Scientist: The surface this nanobody covers on a DUF4258 domain-containing protein includes a strand bearing a tyrosine, an adjoining loop with neighbouring aspartates, and a lysine-rich tail.

The target sequence is: MNIDEIRRSIQQGSYTISFTHTEKLRRRKIELAVIEEAVSNGQIIESYPDDPRGPSCLILGFTNTKRPIHVVCGHLGRDHILIITAYEPDREEWESDWKTRKGKKQP

The starting nanobody is: QLQLVESGGGLVQAGGSMRLSCAASGTISSYFVGWHRQAPGKQRELVAKIGNDYTYYDDSVKGRFTISRDNTKNTVYLQMNSLKVEDTAVYYCAAVMPYDPDLSYWGQGTQVTVSS

How do they meet?

Colleague: The structures and binding effects here all come from computation, and none is an experimental observation. Numbering runs sequentially along each chain, with no antibody scheme. CDR1 sits against target Y48 and D50 and reaches R101. CDR2 lies along the tail, while CDR3 meets target Y48, D51, P52, R53, V72 and I84.

Scientist: What does L103→Y do? That CDR3 leucine rests against target P52.

Colleague: The variant ranks lower than the parent sequence, meaning the best design so far. It has no reliable modelled pose, so I can only suggest that tyrosine fits the proline less well.

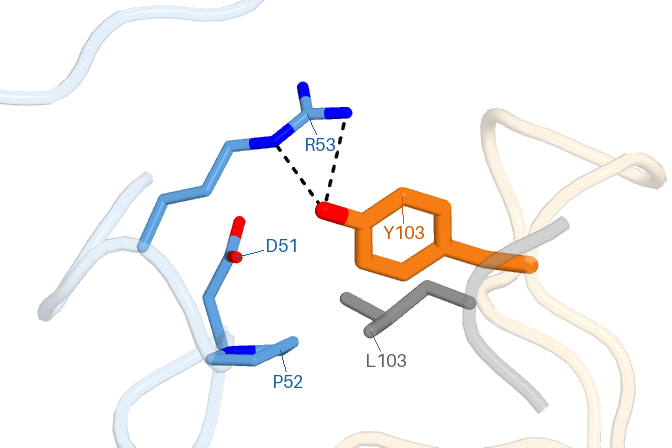
Binder L103→Y near target D51, P52 and R53, with the old side chain gray, the new one orange and target residues blue. In every panel, a dashed line is a polar contact in that particular model; the description keeps to bonds found in a majority of the models.

Scientist: And L103→T, at the same contact with target P52?

Colleague: Predicted affinity decreases sharply, and the binder's placement is uncertain. Threonine is shorter and more polar, so it may fail to cover the proline ring. Leucine stays.

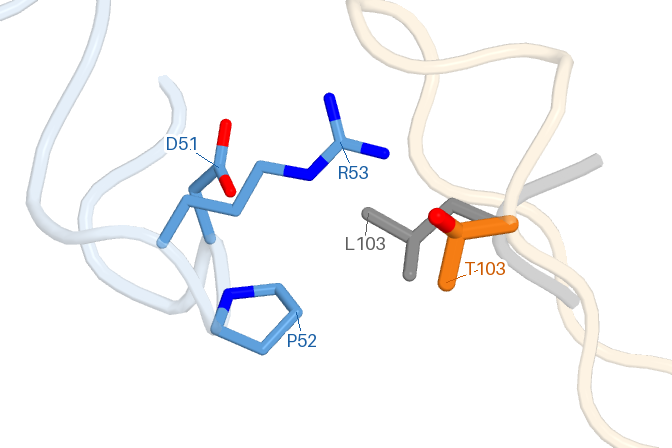
Binder L103→T laid onto the earlier design's pose, beside target D51, P52 and R53.

Scientist: In CDR1, S29 hydrogen-bonds to target D50. What about S29→Y?

Colleague: It is predicted to bind better and becomes the parent sequence. Y29 lies against target P49 and hydrogen-bonds to D50 through its own backbone. Aromatic rings often pair well with proline, which may account for the gain.

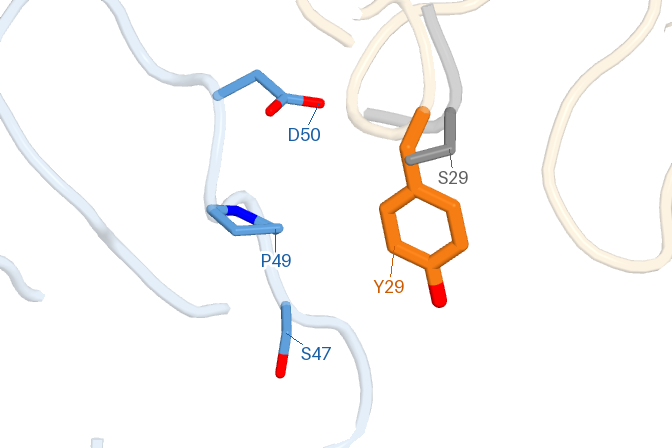
Binder S29→Y with target S47, P49 and D50.

Scientist: How does D53→G/L103→G fare? Binder D53, in CDR2, touches target K104, and L103 touches target P52.

Colleague: It ranks far lower, with no dependable pose. Glycine removes both side chains and loosens the backbone, which could unsettle either loop, but the two effects cannot be separated.

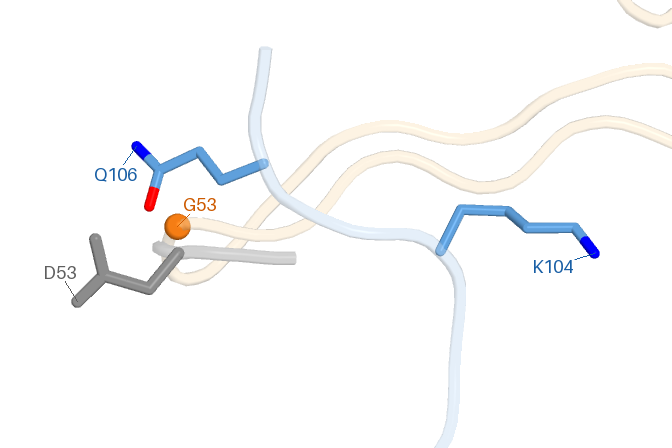
Binder D53→G with target K104 and Q106.

Scientist: Y54 in CDR2 currently lies against target R101 and G103. What happens with Y54→W?

Colleague: That replacement is predicted to be very damaging. The complex is too uncertain to read contacts from, though the larger indole may be hard to accommodate beside the tail.

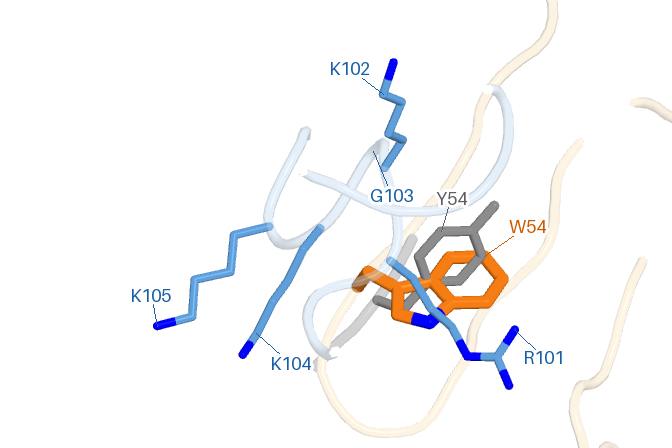
Binder Y54→W laid onto the earlier design's pose, alongside target R101 through K105.

Scientist: What about D53→T alone, where the binder's aspartate touches target K104?

Colleague: It is predicted to bind worse, so D53 stays. Threonine makes no persistent contact with the target. A negative charge plausibly suits this lysine-rich stretch better than a neutral side chain does.

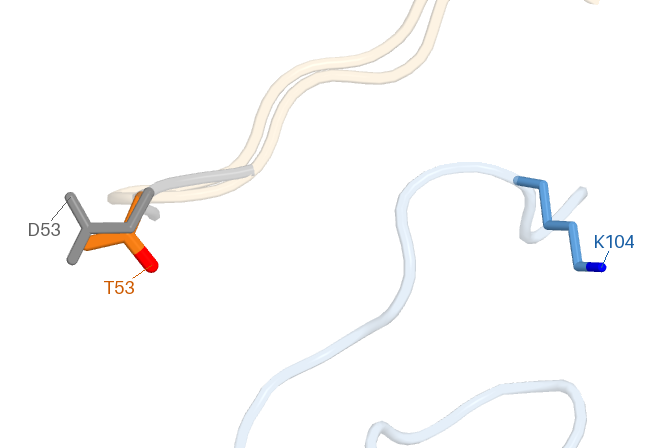
Binder D53→T with target K104.

Scientist: S30 in CDR1 nestles against target Y48 and D50, hydrogen-bonding to both the side chain and backbone of D50. What does S30→G do?

Colleague: Predicted affinity decreases greatly, and no clear binding arrangement emerges. Glycine lacks the hydroxyl and adds flexibility, so it probably undermines that hydrogen-bond network.

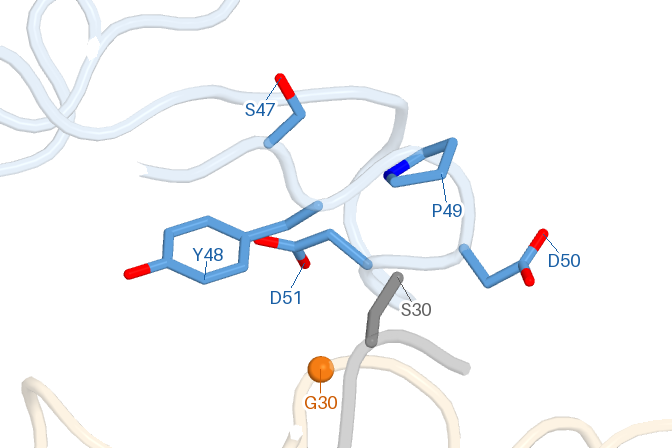
Binder S30→G beside target S47 through D51.

Scientist: And S30→F/M97→R? Along with that serine, it changes a CDR3 methionine resting on target Y48 and D51.

Colleague: This variant ranks far below the parent sequence and cannot be placed reliably. Phenylalanine might crowd the serine's site, and arginine might disturb the methionine's packing despite the nearby acid. Either or both could be responsible.

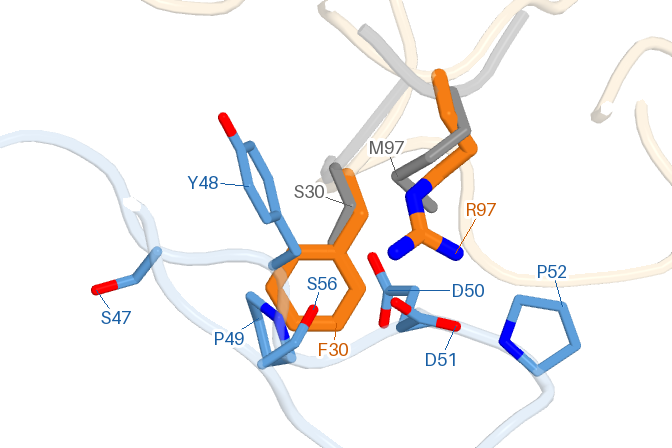
Binder S30→F/M97→R laid onto the earlier design's pose, with target residues including Y48, D50 and D51.

Scientist: How about L103→F, for the binder leucine against target P52?

Colleague: It is predicted to bind much worse, and its pose is unresolved. Phenylalanine is nonpolar too, so hydrophobicity alone seems insufficient here. The contacts do not explain why tyrosine costs less in the starting design.

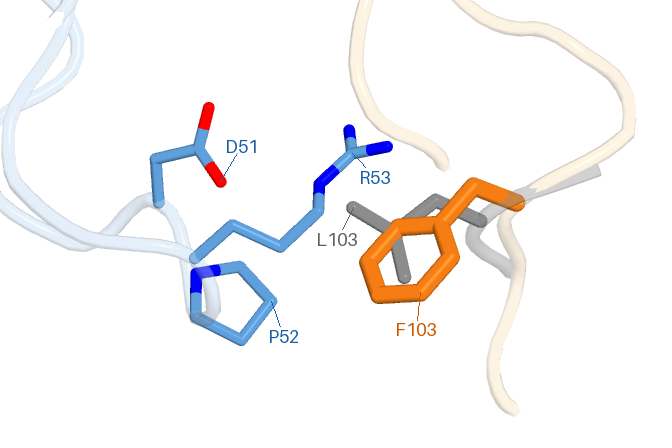
Binder L103→F near target D51, P52 and R53.

Scientist: What does S30→I do by itself, at the serine's contact with target Y48 and D50?

Colleague: It is predicted to be strongly damaging, leaving no trustworthy pose. Isoleucine adds bulk, and its side chain cannot hydrogen-bond. Together with the glycine result, that suggests this site favors a small side chain with a hydroxyl.

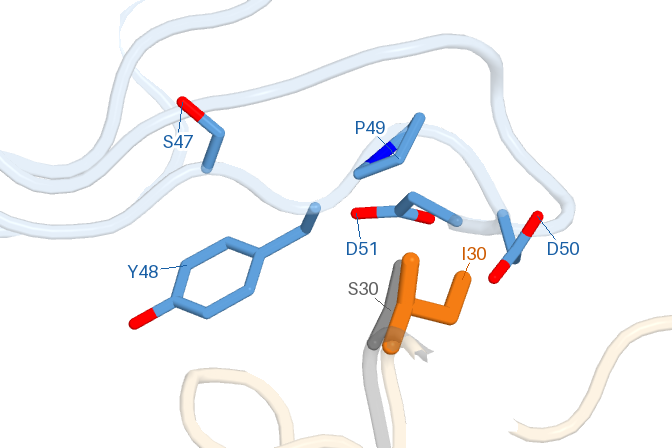
Binder S30→I laid onto the earlier design's pose, beside target S47 through D51.

Scientist: What about T27→R/Y54→L? T27 in CDR1 touches target D50, and Y54 touches target R101 and G103.

Colleague: Predicted affinity increases, and both replacements join Y29 in the parent sequence. R27 forms a salt bridge with target D50, while L54 keeps the tyrosine's partners and adds target K105. Elsewhere, binder N52 gains a hydrogen bond to target E46, and binder T55 gains a backbone-to-backbone hydrogen bond with target K104 and contact with Q106. Charge pairing may help, and the smaller leucine may let CDR2 settle along the tail, but neither replacement can be credited alone.

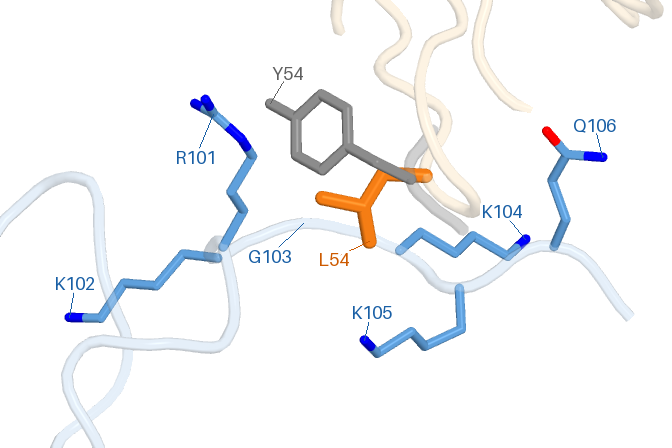
Binder Y54→L alongside target R101 through Q106.

Scientist: Binder L103 still meets target P52 in this parent sequence. What does L103→S give?

Colleague: A variant that ranks far lower, without a well-defined placement. As with threonine, a short polar side chain is probably a poor substitute for leucine's nonpolar surface.

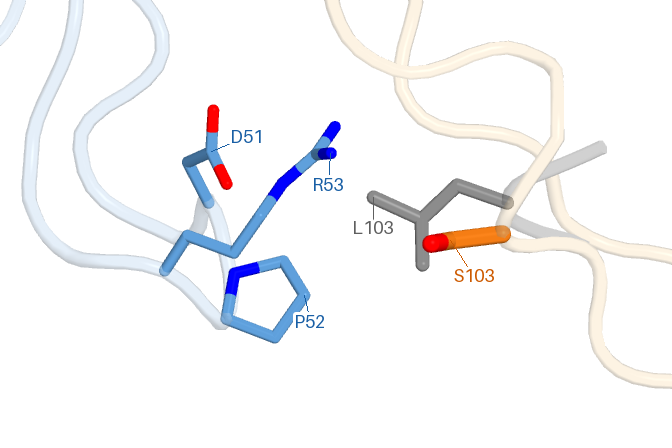
Binder L103→S laid onto the earlier design's pose, near target D51, P52 and R53.

Scientist: F32 in CDR1 lies against target R101. How does F32→Y compare?

Colleague: It is predicted to bind worse, so F32 remains. Y32 still meets R101, but the binder shifts. Binder D53 gains packing and a salt bridge with target K104, plus a backbone hydrogen bond with K105. Meanwhile, binder Y29 loses its contacts with target P49 and D50, and binder S30 comes away from target Y48. Accommodating the added hydroxyl may cost CDR1 more than the tail contacts repay.

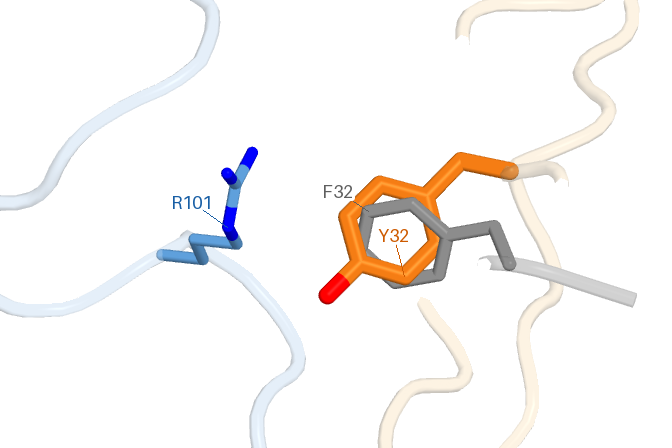
Binder F32→Y with target R101.

Scientist: And N52→H in CDR2, where the asparagine hydrogen-bonds to target E46?

Colleague: That is predicted to be advantageous, and H52 enters the parent sequence. Histidine lies against target E46 and Y48, and binder Y56 gains contact with target K104. Binder L54 loses target K105, while binder T55 loses its links to target K104 and Q106. The ring's broader contact with the strand may outweigh those losses along the tail.

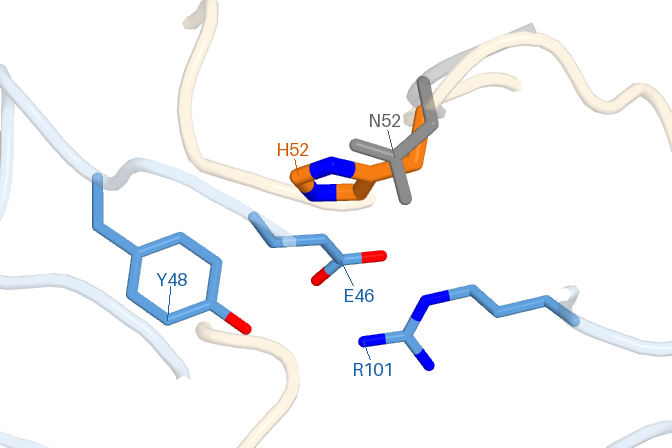
Binder N52→H with target E46, Y48 and R101.

Scientist: Binder L54 now rests on target R101. What does L54→Y, restoring the original residue, do?

Colleague: Predicted affinity decreases, so leucine is kept. Tyrosine touches target K102 and G103 and hydrogen-bonds to the backbone of K104, but binder H52 loses its contacts with target E46 and Y48. This isolates a preference for leucine in the present sequence, perhaps because a large aromatic side chain at 54 draws CDR2 away from the strand.

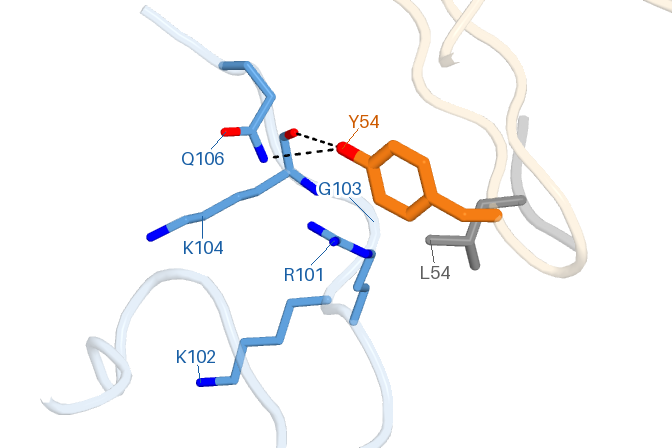
Binder L54→Y with target R101, K102, G103, K104 and Q106.

Scientist: What about L103→I, exchanging the leucine on target P52 for its isomer?

Colleague: It ranks much lower. I103 has no lasting target contact, binder S30 loses its backbone hydrogen bond to target D50, and binder P98 loses contact with target Y48. Since the size is unchanged, shape is the likely cause: branching next to the backbone may alter how CDR3 sits.

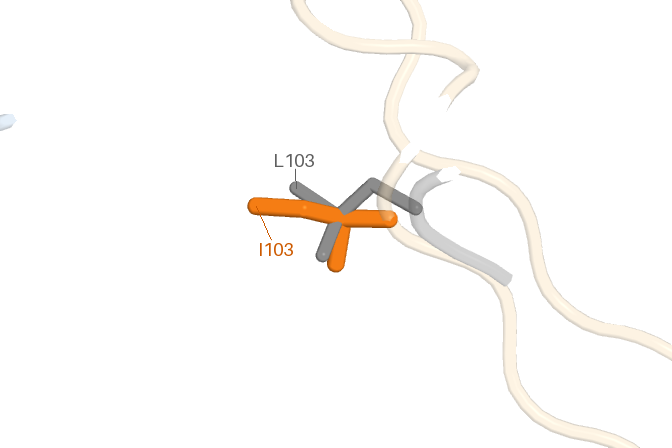
Binder L103→I, with the old binder laid onto the new pose and no target residue close enough to draw.

Scientist: How does R27→Y/Y29→N fare? Both binder residues engage target D50, R27 by a salt bridge and Y29 through its backbone.

Colleague: The pair is predicted to be tolerated, ranking about level with the parent sequence, which stays unchanged. Y27 only grazes D50, while N29 preserves the backbone hydrogen bond, an interaction that needs no aromatic ring. The salt bridge may be dispensable, or one replacement may offset the other.

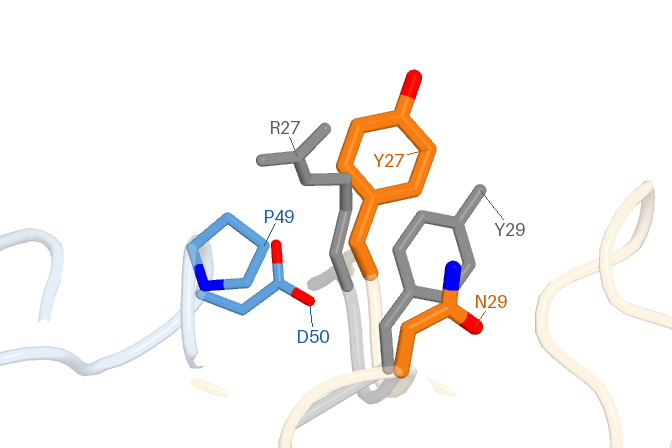
Binder R27→Y/Y29→N with target P49 and D50.

Scientist: Which design ranks highest overall?

Colleague: The one carrying T27→R/S29→Y/N52→H/Y54→L. It is predicted to bind far better than the starting nanobody, with moderate confidence in the modelled interface.

Its sequence is: QLQLVESGGGLVQAGGSMRLSCAASGRIYSYFVGWHRQAPGKQRELVAKIGHDLTYYDDSVKGRFTISRDNTKNTVYLQMNSLKVEDTAVYYCAAVMPYDPDLSYWGQGTQVTVSS

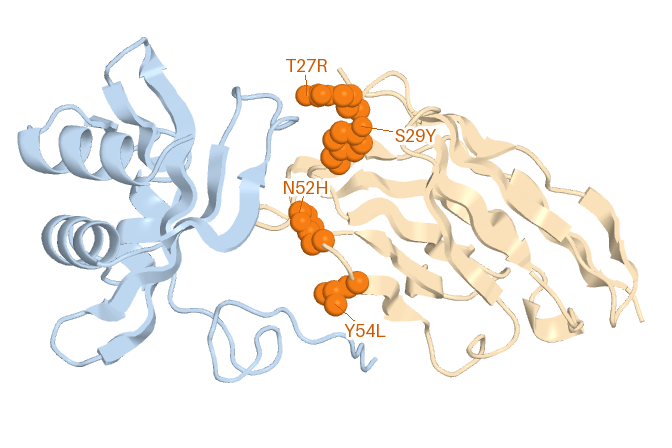
The whole final complex, with the target pale blue, the binder pale orange and side chains that differ from the start as orange spheres.

Scientist: What does this target want from a binder, then?

Colleague: The predictions favor a close fit around target Y48 through R53. That means a small hydrogen-bonding serine at binder position 30 for target D50, and leucine specifically at 103 for target P52. Binder M97, P98 and Y99 cover target Y48, and binder D100 pairs with target R53, though no variant tests these individually.

Nearby, the predictions favor histidine at binder position 52 against target E46 and Y48, nonpolar F32 and L54 against target R101, and aspartate over threonine at binder position 53. Binder positions 27 and 29 appear more permissive, with R27 and Y29 one suitable pairing.

They argue against removing the side chain at 30 or making it bulky and nonpolar, reshaping L103, adding a hydroxyl to F32, or putting a large aromatic residue at 54. New contacts with the target's tail are not predicted to pay off when they come at the expense of packing around its Y48.